The nanobody in this study covered a patch on a BON domain-containing protein from the Rhizobium/Agrobacterium group, formed by the strand and loop ending the target chain, a neighboring strand and turn, and the edge of a helix. All structures and binding outcomes here came from computation, and none was measured.

Target sequence: MLGFPAFTGHDEPGRQGHSDAATRASVESALHAAADIEAGEITVSISGSYVILEGFVRRRADVERAIEIAEGVVGRGYVRGRLLRR

Starting nanobody: QVQLQESGGGLVQAGGSLRLSCAASGNTDSIYVMGWYRQAPGKEREFVAAIFDDGYTMYADSVKGRFTISRDNAKNTVYLQMNSLKPEDTAVYYCASNNSDYWGQGTQVTVSS

Residues are numbered sequentially along each chain, without an antibody numbering scheme. At the outset, the binder's CDR2 lay over target Glu54, Phe56, Arg82 and Leu84, while CDR3 met target Arg60 and the backbone of Leu83 and Arg85. Framework residues Tyr37 and Phe47 also made contact. Each variant was built from and compared with the parent, the best design up to that point.

## Variant 1: Phe52→Trp

The Phe52→Trp variant's predicted affinity for the target increased. Both rings at this CDR2 position rested against target Arg82 and Leu84. The larger indole probably covered the leucine and the flat face of the arginine more fully, outweighing the loss of binder Asn99's hydrogen bond to the target's Arg85 backbone. Trp52 was carried forward.

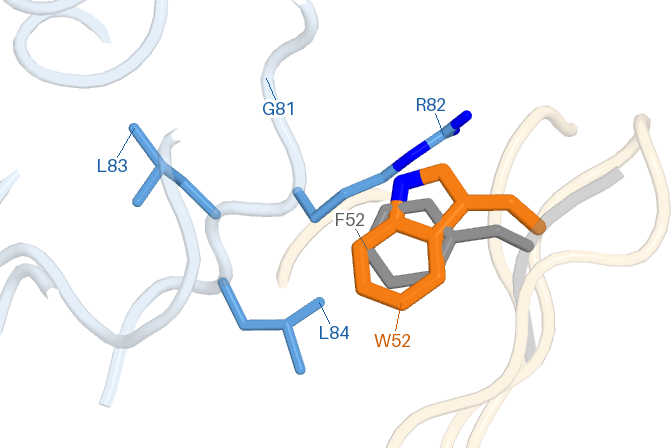
Phe52→Trp beside target Arg82 and Leu84, with the old side chain gray, the new one orange and target residues blue. Each close-up shows one of several predicted models, with close polar atoms joined by dashes; the text follows the consensus of the predictions, so the two can differ.

## Variant 2: Asn99→Ile + Ser100→Gln

Against the parent, Asn99→Ile + Ser100→Gln had the advantage in modelled binding. Both original CDR3 residues had only grazed the target. Ile99 nestled against target Arg60, Val63, Leu84 and Arg85, and its backbone hydrogen-bonded to Arg85. The longer Gln100 lay along Arg85 and bonded to the target backbone at Arg85 and Arg86. Either the nonpolar filling or the polar reach could have helped, and both replacements were kept.

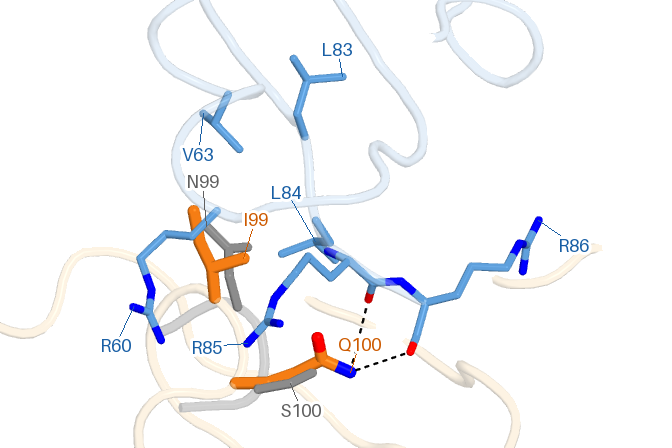
Asn99→Ile + Ser100→Gln among target Arg60, Val63, Leu84, Arg85 and Arg86.

## Variant 3: Tyr56→His + Ile99→Leu

Tyr56→His + Ile99→Leu left predicted affinity about as it was. In CDR2, His56 still leaned on target Arg82 but lacked the tyrosine's hydrogen bond to Glu54. Leu99 kept most of the isoleucine's contacts. Target Arg85 lost its packing with binder residues 99 and 100 and its backbone bond to Tyr37, apparently at little cost. The parent stayed.

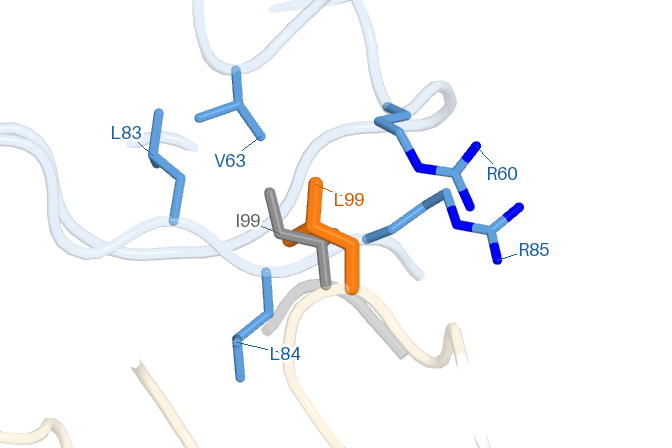
Ile99→Leu near target Arg60, Val63, Leu84 and Arg85.

## Variant 4: Asp54→Ser

With Asp54→Ser on the binder, computed binding fell far below the parent's. Asp54, in CDR2, had formed a salt bridge with target Arg82, which a short, neutral serine cannot supply. The variant could not be placed reliably on the target, suggesting that this charge pair anchored the loop.

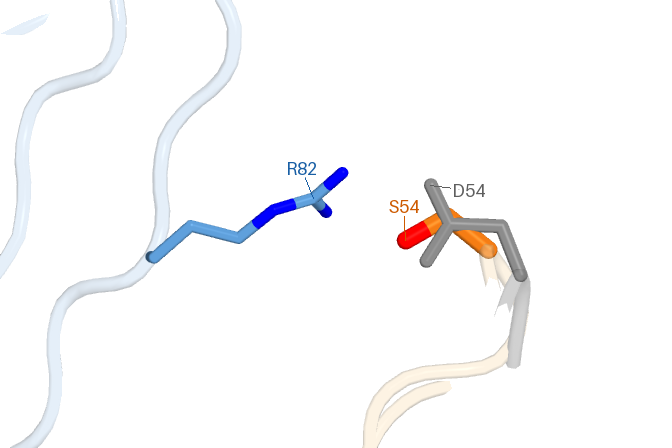
Asp54→Ser, laid onto the parent's pose, opposite target Arg82.

## Variant 5: Ile99→Leu

Swapping in Ile99→Leu alone gave an about equally good binder in the prediction. Leucine reached the same target residues, Arg60, Val63, Leu84 and Arg85, and kept the backbone hydrogen bond, although binder Gln100 no longer lay against Arg85. The site seemed to accept either branching pattern in a nonpolar side chain of this size. Ile99 remained.

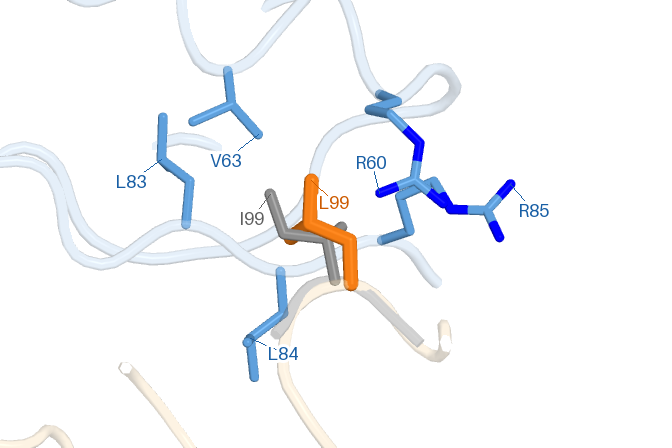
Ile99→Leu facing target Arg60, Val63, Leu84 and Arg85.

## Variant 6: Asp54→Ser + Gln100→Arg

Predicted affinity decreased sharply for Asp54→Ser + Gln100→Arg, and no dependable binding arrangement emerged. The pair removed the salt bridge to target Arg82 and put a positive charge near target Arg85 and Arg86. Repulsion was plausible, but Ser54 alone had already caused a large drop, so Arg100 could not be judged.

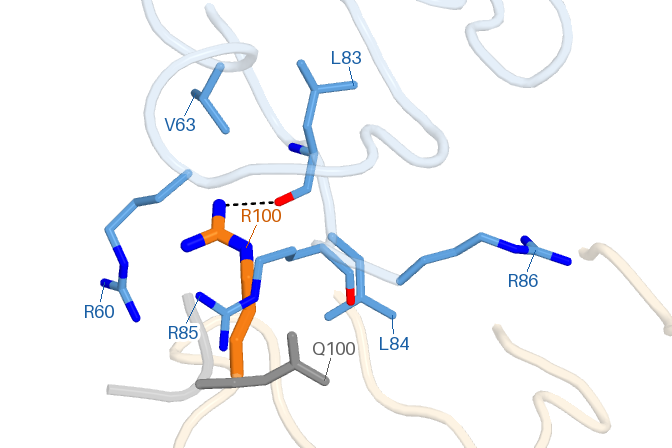
Gln100→Arg with target Arg60, Arg85 and Arg86.

## Variant 7: Tyr56→Phe + Ile99→Tyr

Set against Tyr56→Phe + Ile99→Tyr, the parent had a large advantage in computed binding. Phe56 touched target Glu54 and Arg82 without hydrogen bonding. Tyr99 reached target Arg60 and Val63 but lost Leu84 and Arg85, including the backbone bond, and binder Gln100 also stopped packing against Arg85. The bulky ring may have displaced CDR3, though this pair alone could not establish that.

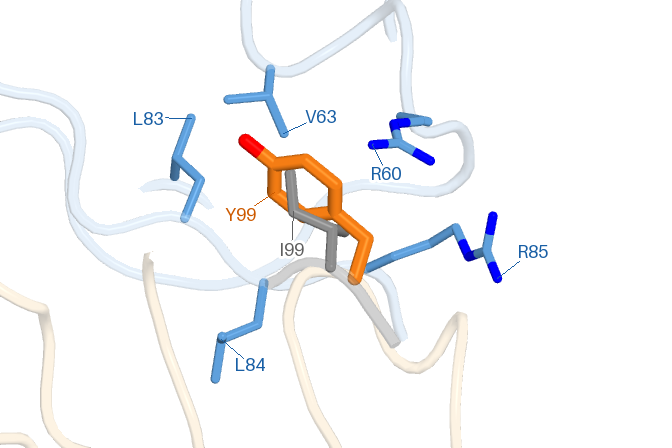
Ile99→Tyr amid target Arg60, Val63, Leu84 and Arg85.

## Variant 8: Tyr56→Phe

By itself, Tyr56→Phe made no real difference to predicted affinity. Removing the hydroxyl ended the hydrogen bond to target Glu54, while the ring sat against Glu54 and Arg82. That bond therefore seemed dispensable, which pointed to Tyr99 as the main liability in the previous variant. The parent kept Tyr56.

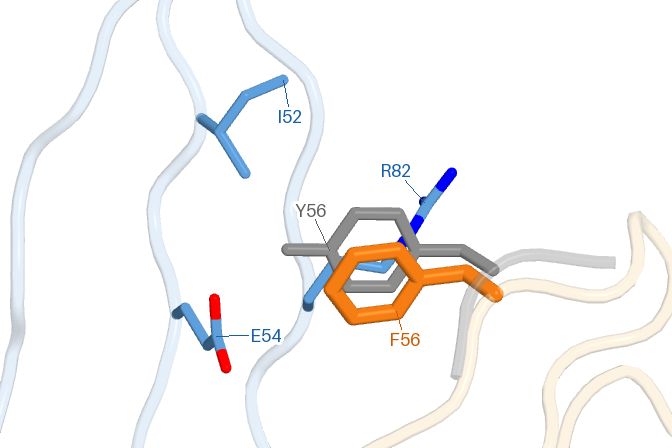
Tyr56→Phe next to target Ile52, Glu54 and Arg82.

## Variant 9: Tyr32→Asp + Asp101→Tyr

Tyr32→Asp + Asp101→Tyr raised modelled binding above the parent's. Neither residue at CDR1 position 32 touched the target consistently. In CDR3, Tyr101 traded a salt bridge with target Arg60 for packing against it, and new backbone hydrogen bonds linked binder Asn98 to Arg60 and Gln100 to Arg85. The ring may have seated the loop better, but Asp32 could also have helped, since its charge complements this arginine-rich surface. Both passed into the new parent.

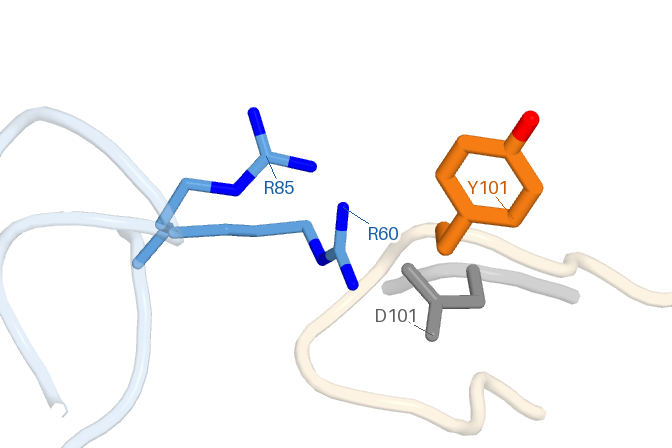
Asp101→Tyr alongside target Arg60 and Arg85.

## Variant 10: Ile99→Asn + Tyr101→Asp

Introducing Ile99→Asn + Tyr101→Asp produced a weaker predicted binder. These reversions restored hydrogen bonds to the target backbone at Leu83 and Arg85, and the salt bridge to Arg60. However, position 99 lost Arg60 and Val63, binder Val33 left target Leu84, and binder Tyr37 lost its bond to Arg85. The polar contacts apparently failed to repay these losses.

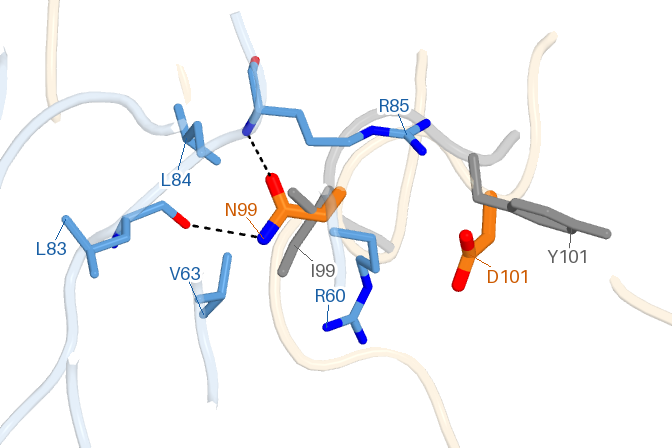
Ile99→Asn + Tyr101→Asp around target Arg60, Val63, Leu83 and Arg85.

## Variant 11: Met58→Leu

The Met58→Leu variant's computed affinity was roughly maintained. Methionine had stretched from CDR2 across target Glu54, Phe56 and Leu84, whereas the shorter leucine reached only Glu54. The contacts did not explain the tie, though binder Phe47 may have covered Phe56 and Leu84 well enough. Met58 was retained.

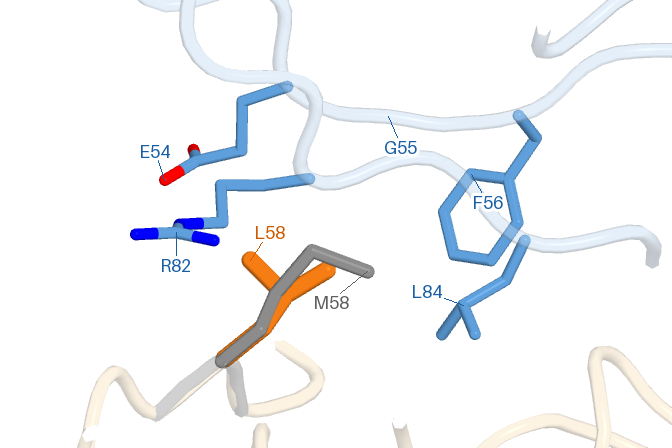
Met58→Leu close to target Glu54, Phe56 and Leu84.

## Variant 12: Tyr56→Trp

Tyr56→Trp and the parent tied in predicted binding. Tryptophan kept a hydrogen bond to target Glu54 and the contact with Arg82, and added packing against Ile52 and Glu54. Binder Trp52 also reached target Leu83. The extra contacts brought no clear gain, suggesting a tolerant position, and the parent stood.

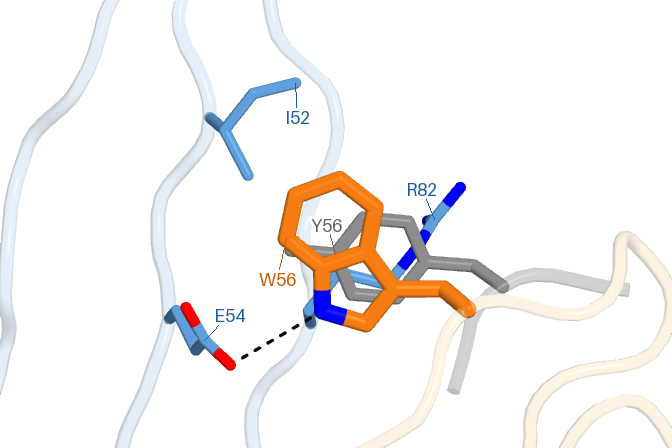
Tyr56→Trp over target Ile52, Glu54 and Arg82.

## Variant 13: Asn98→Thr

Asn98→Thr left the expected affinity essentially unchanged. The backbone of this CDR3 residue had hydrogen-bonded to target Arg60, which Thr98 merely brushed. The bond thus seemed a minor contributor, and an unlikely sole explanation for the gain in variant 9. Asn98 stayed.

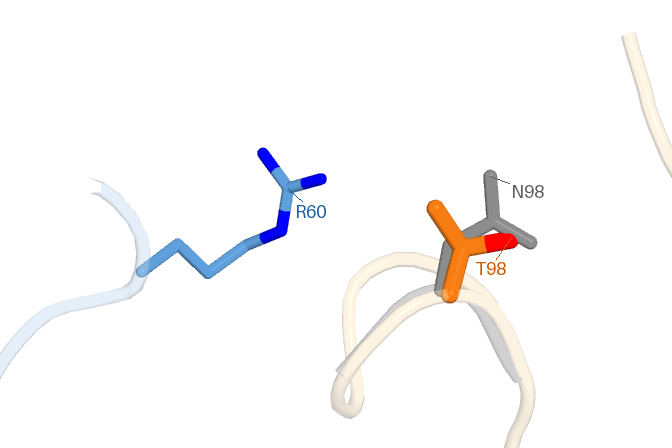
Asn98→Thr adjacent to target Arg60.

## Variant 14: Ile99→Tyr + Tyr101→Asp

With Ile99→Tyr + Tyr101→Asp, modelled binding went down relative to the parent. This time Tyr99 kept the isoleucine's contacts and added target Leu83, while Asp101 formed salt bridges with Arg60 and Arg85. Binder Tyr37 and Asn98 lost their hydrogen bonds to the target. Subtle crowding at 99 or the missing ring at 101 could have been responsible, and the salt bridges did not compensate.

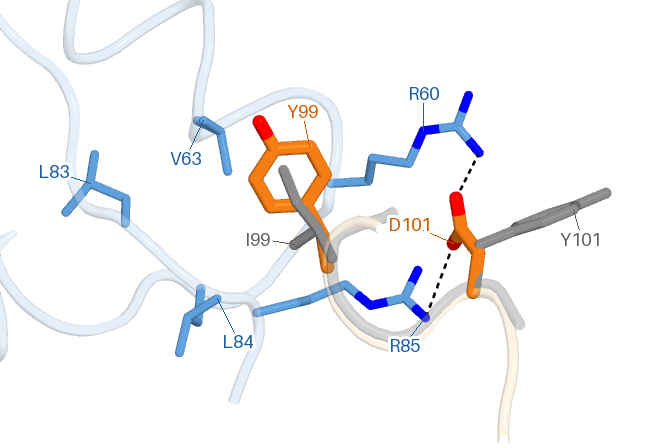
Ile99→Tyr + Tyr101→Asp with target Arg60, Val63, Leu83, Leu84 and Arg85.

## Variant 15: Tyr56→His + Tyr101→His

Swapping in Tyr56→His + Tyr101→His made the binder weaker by prediction. His56 stayed against target Arg82 without bonding to Glu54, and His101 still touched Arg60. Since His56 had been tolerated in variant 3, suspicion fell on His101, whose smaller, more polar ring may have covered the arginine less well. That replacement was not tested alone.

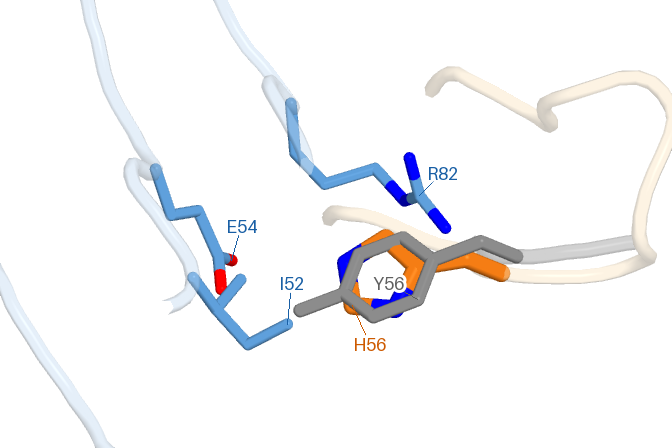
Tyr56→His by target Ile52, Glu54 and Arg82.

## Variant 16: Ala50→Ile + Asp54→Tyr

Computed affinity dropped steeply for Ala50→Ile + Asp54→Tyr, and the model found no trustworthy complex. Ala50, in CDR2, had made only glancing contact with target Leu84, and isoleucine added bulk there. Tyr54 removed the charge that paired with target Arg82. Either change might have been enough.

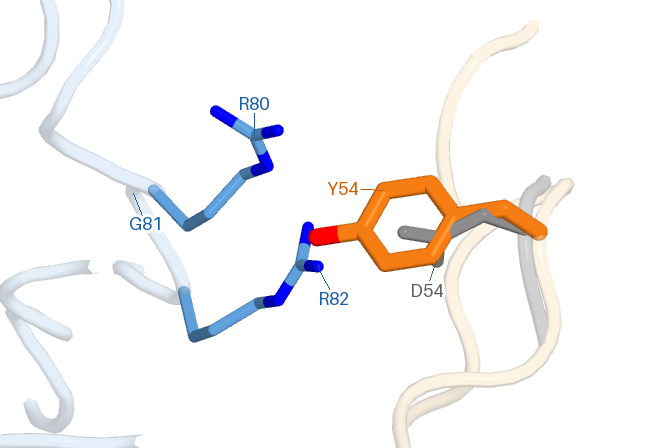
Asp54→Tyr, superimposed on the parent's pose, near target Arg80, Gly81 and Arg82.

## Variant 17: Val33→Leu + Asp54→Asn

Between Val33→Leu + Asp54→Asn and the parent, predicted binding strongly favored the parent. The variant's position on the target was unresolved. Asparagine resembles aspartate in shape but is neutral, so the result fitted a need for negative charge opposite target Arg82. Yet Leu33 could also have crowded target Leu84, which the valine had contacted from CDR1.

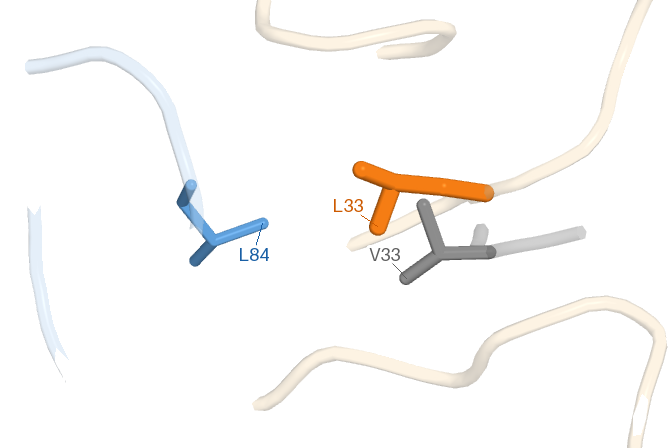
Val33→Leu at target Leu84.

## Variant 18: Tyr56→Asp + Tyr101→Trp

Tyr56→Asp + Tyr101→Trp weakened the modelled affinity. Asp56 touched target Arg82 without forming a salt bridge and lost the hydrogen bond to Glu54, a like charge that may have repelled it. Trp101 still lay against target Arg60, though perhaps with a poorer fit. The two effects could not be separated.

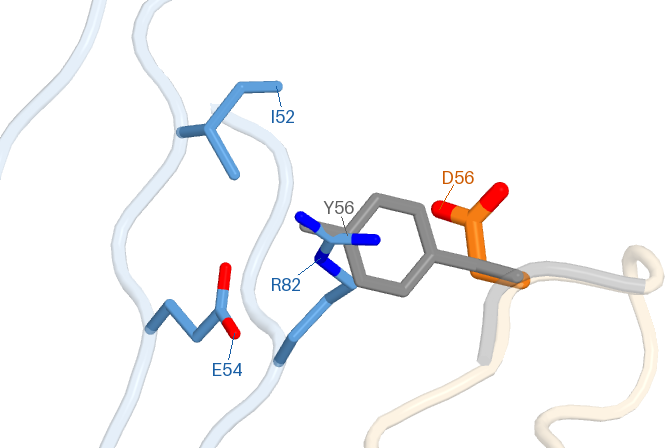
Tyr56→Asp in the vicinity of target Ile52, Glu54 and Arg82.

## Variant 19: Ala50→Leu

With Ala50→Leu on the binder, predicted binding was far below the parent's, and no convincing placement was obtained. The alanine's light touch on target Leu84 evidently did not signal spare room. Leucine probably collided with Leu84 or nearby binder side chains, and similar crowding may have affected Ile50 in variant 16.

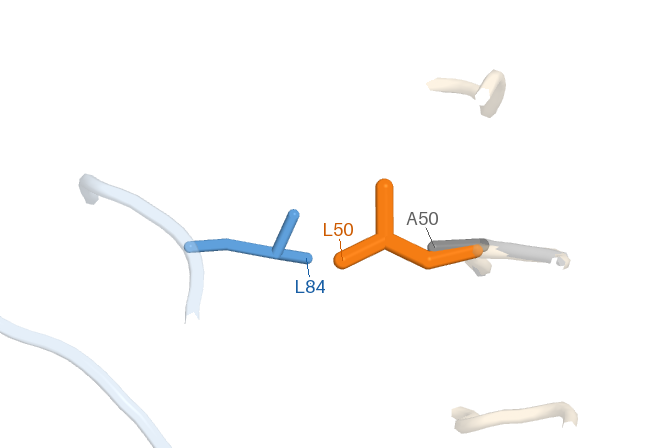
Ala50→Leu, overlaid on the parent's pose, beside target Leu84.

## The resulting design

The best design was variant 9, carrying Tyr32→Asp + Phe52→Trp + Asn99→Ile + Ser100→Gln + Asp101→Tyr. Its predicted binding was far better than the starting nanobody's, and its interface was modelled with moderate confidence.

Final sequence: QVQLQESGGGLVQAGGSLRLSCAASGNTDSIDVMGWYRQAPGKEREFVAAIWDDGYTMYADSVKGRFTISRDNAKNTVYLQMNSLKPEDTAVYYCASNIQYYWGQGTQVTVSS

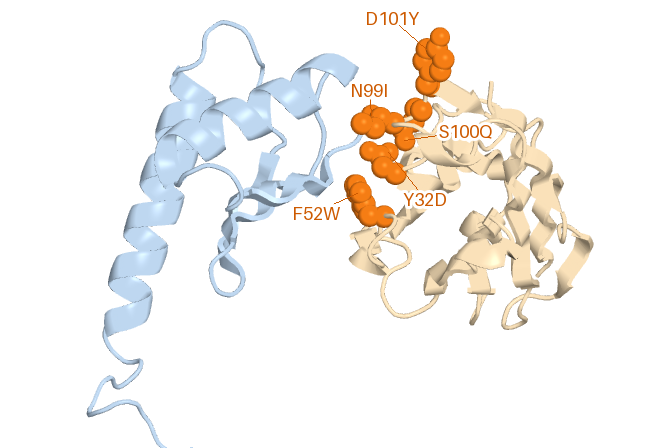
The whole final complex, with the target pale blue, the binder pale orange and the side chains that differ from the start as orange spheres.

In CDR2, the predictions favored aspartate at position 54 opposite target Arg82, tryptophan at 52 over Arg82 and Leu84, and a small residue at 50. Binder Val33, Phe47 and Met58 completed the cover around Leu84, though 58 also accepted leucine. Position 56 tolerated every aromatic ring tried, with or without a hydrogen bond to target Glu54.

In CDR3, they favored isoleucine or leucine at 99 against target Arg60, Val63 and Leu84, glutamine at 100 along Arg85, and tyrosine at 101 against Arg60. The evidence for Gln100 and Tyr101, as for Asp32, came only from paired replacements. Binder Tyr37, Ile99 and Gln100 held target Arg85 through hydrogen bonds involving the backbone.

The predictions argued most strongly against losing Asp54 or adding bulk at 50, and less directly against tyrosine at 99 or aspartate at 56. They also treated the target's arginines differently: Arg82 appeared to need a negative partner, while Arg60 seemed better served by nonpolar and aromatic cover.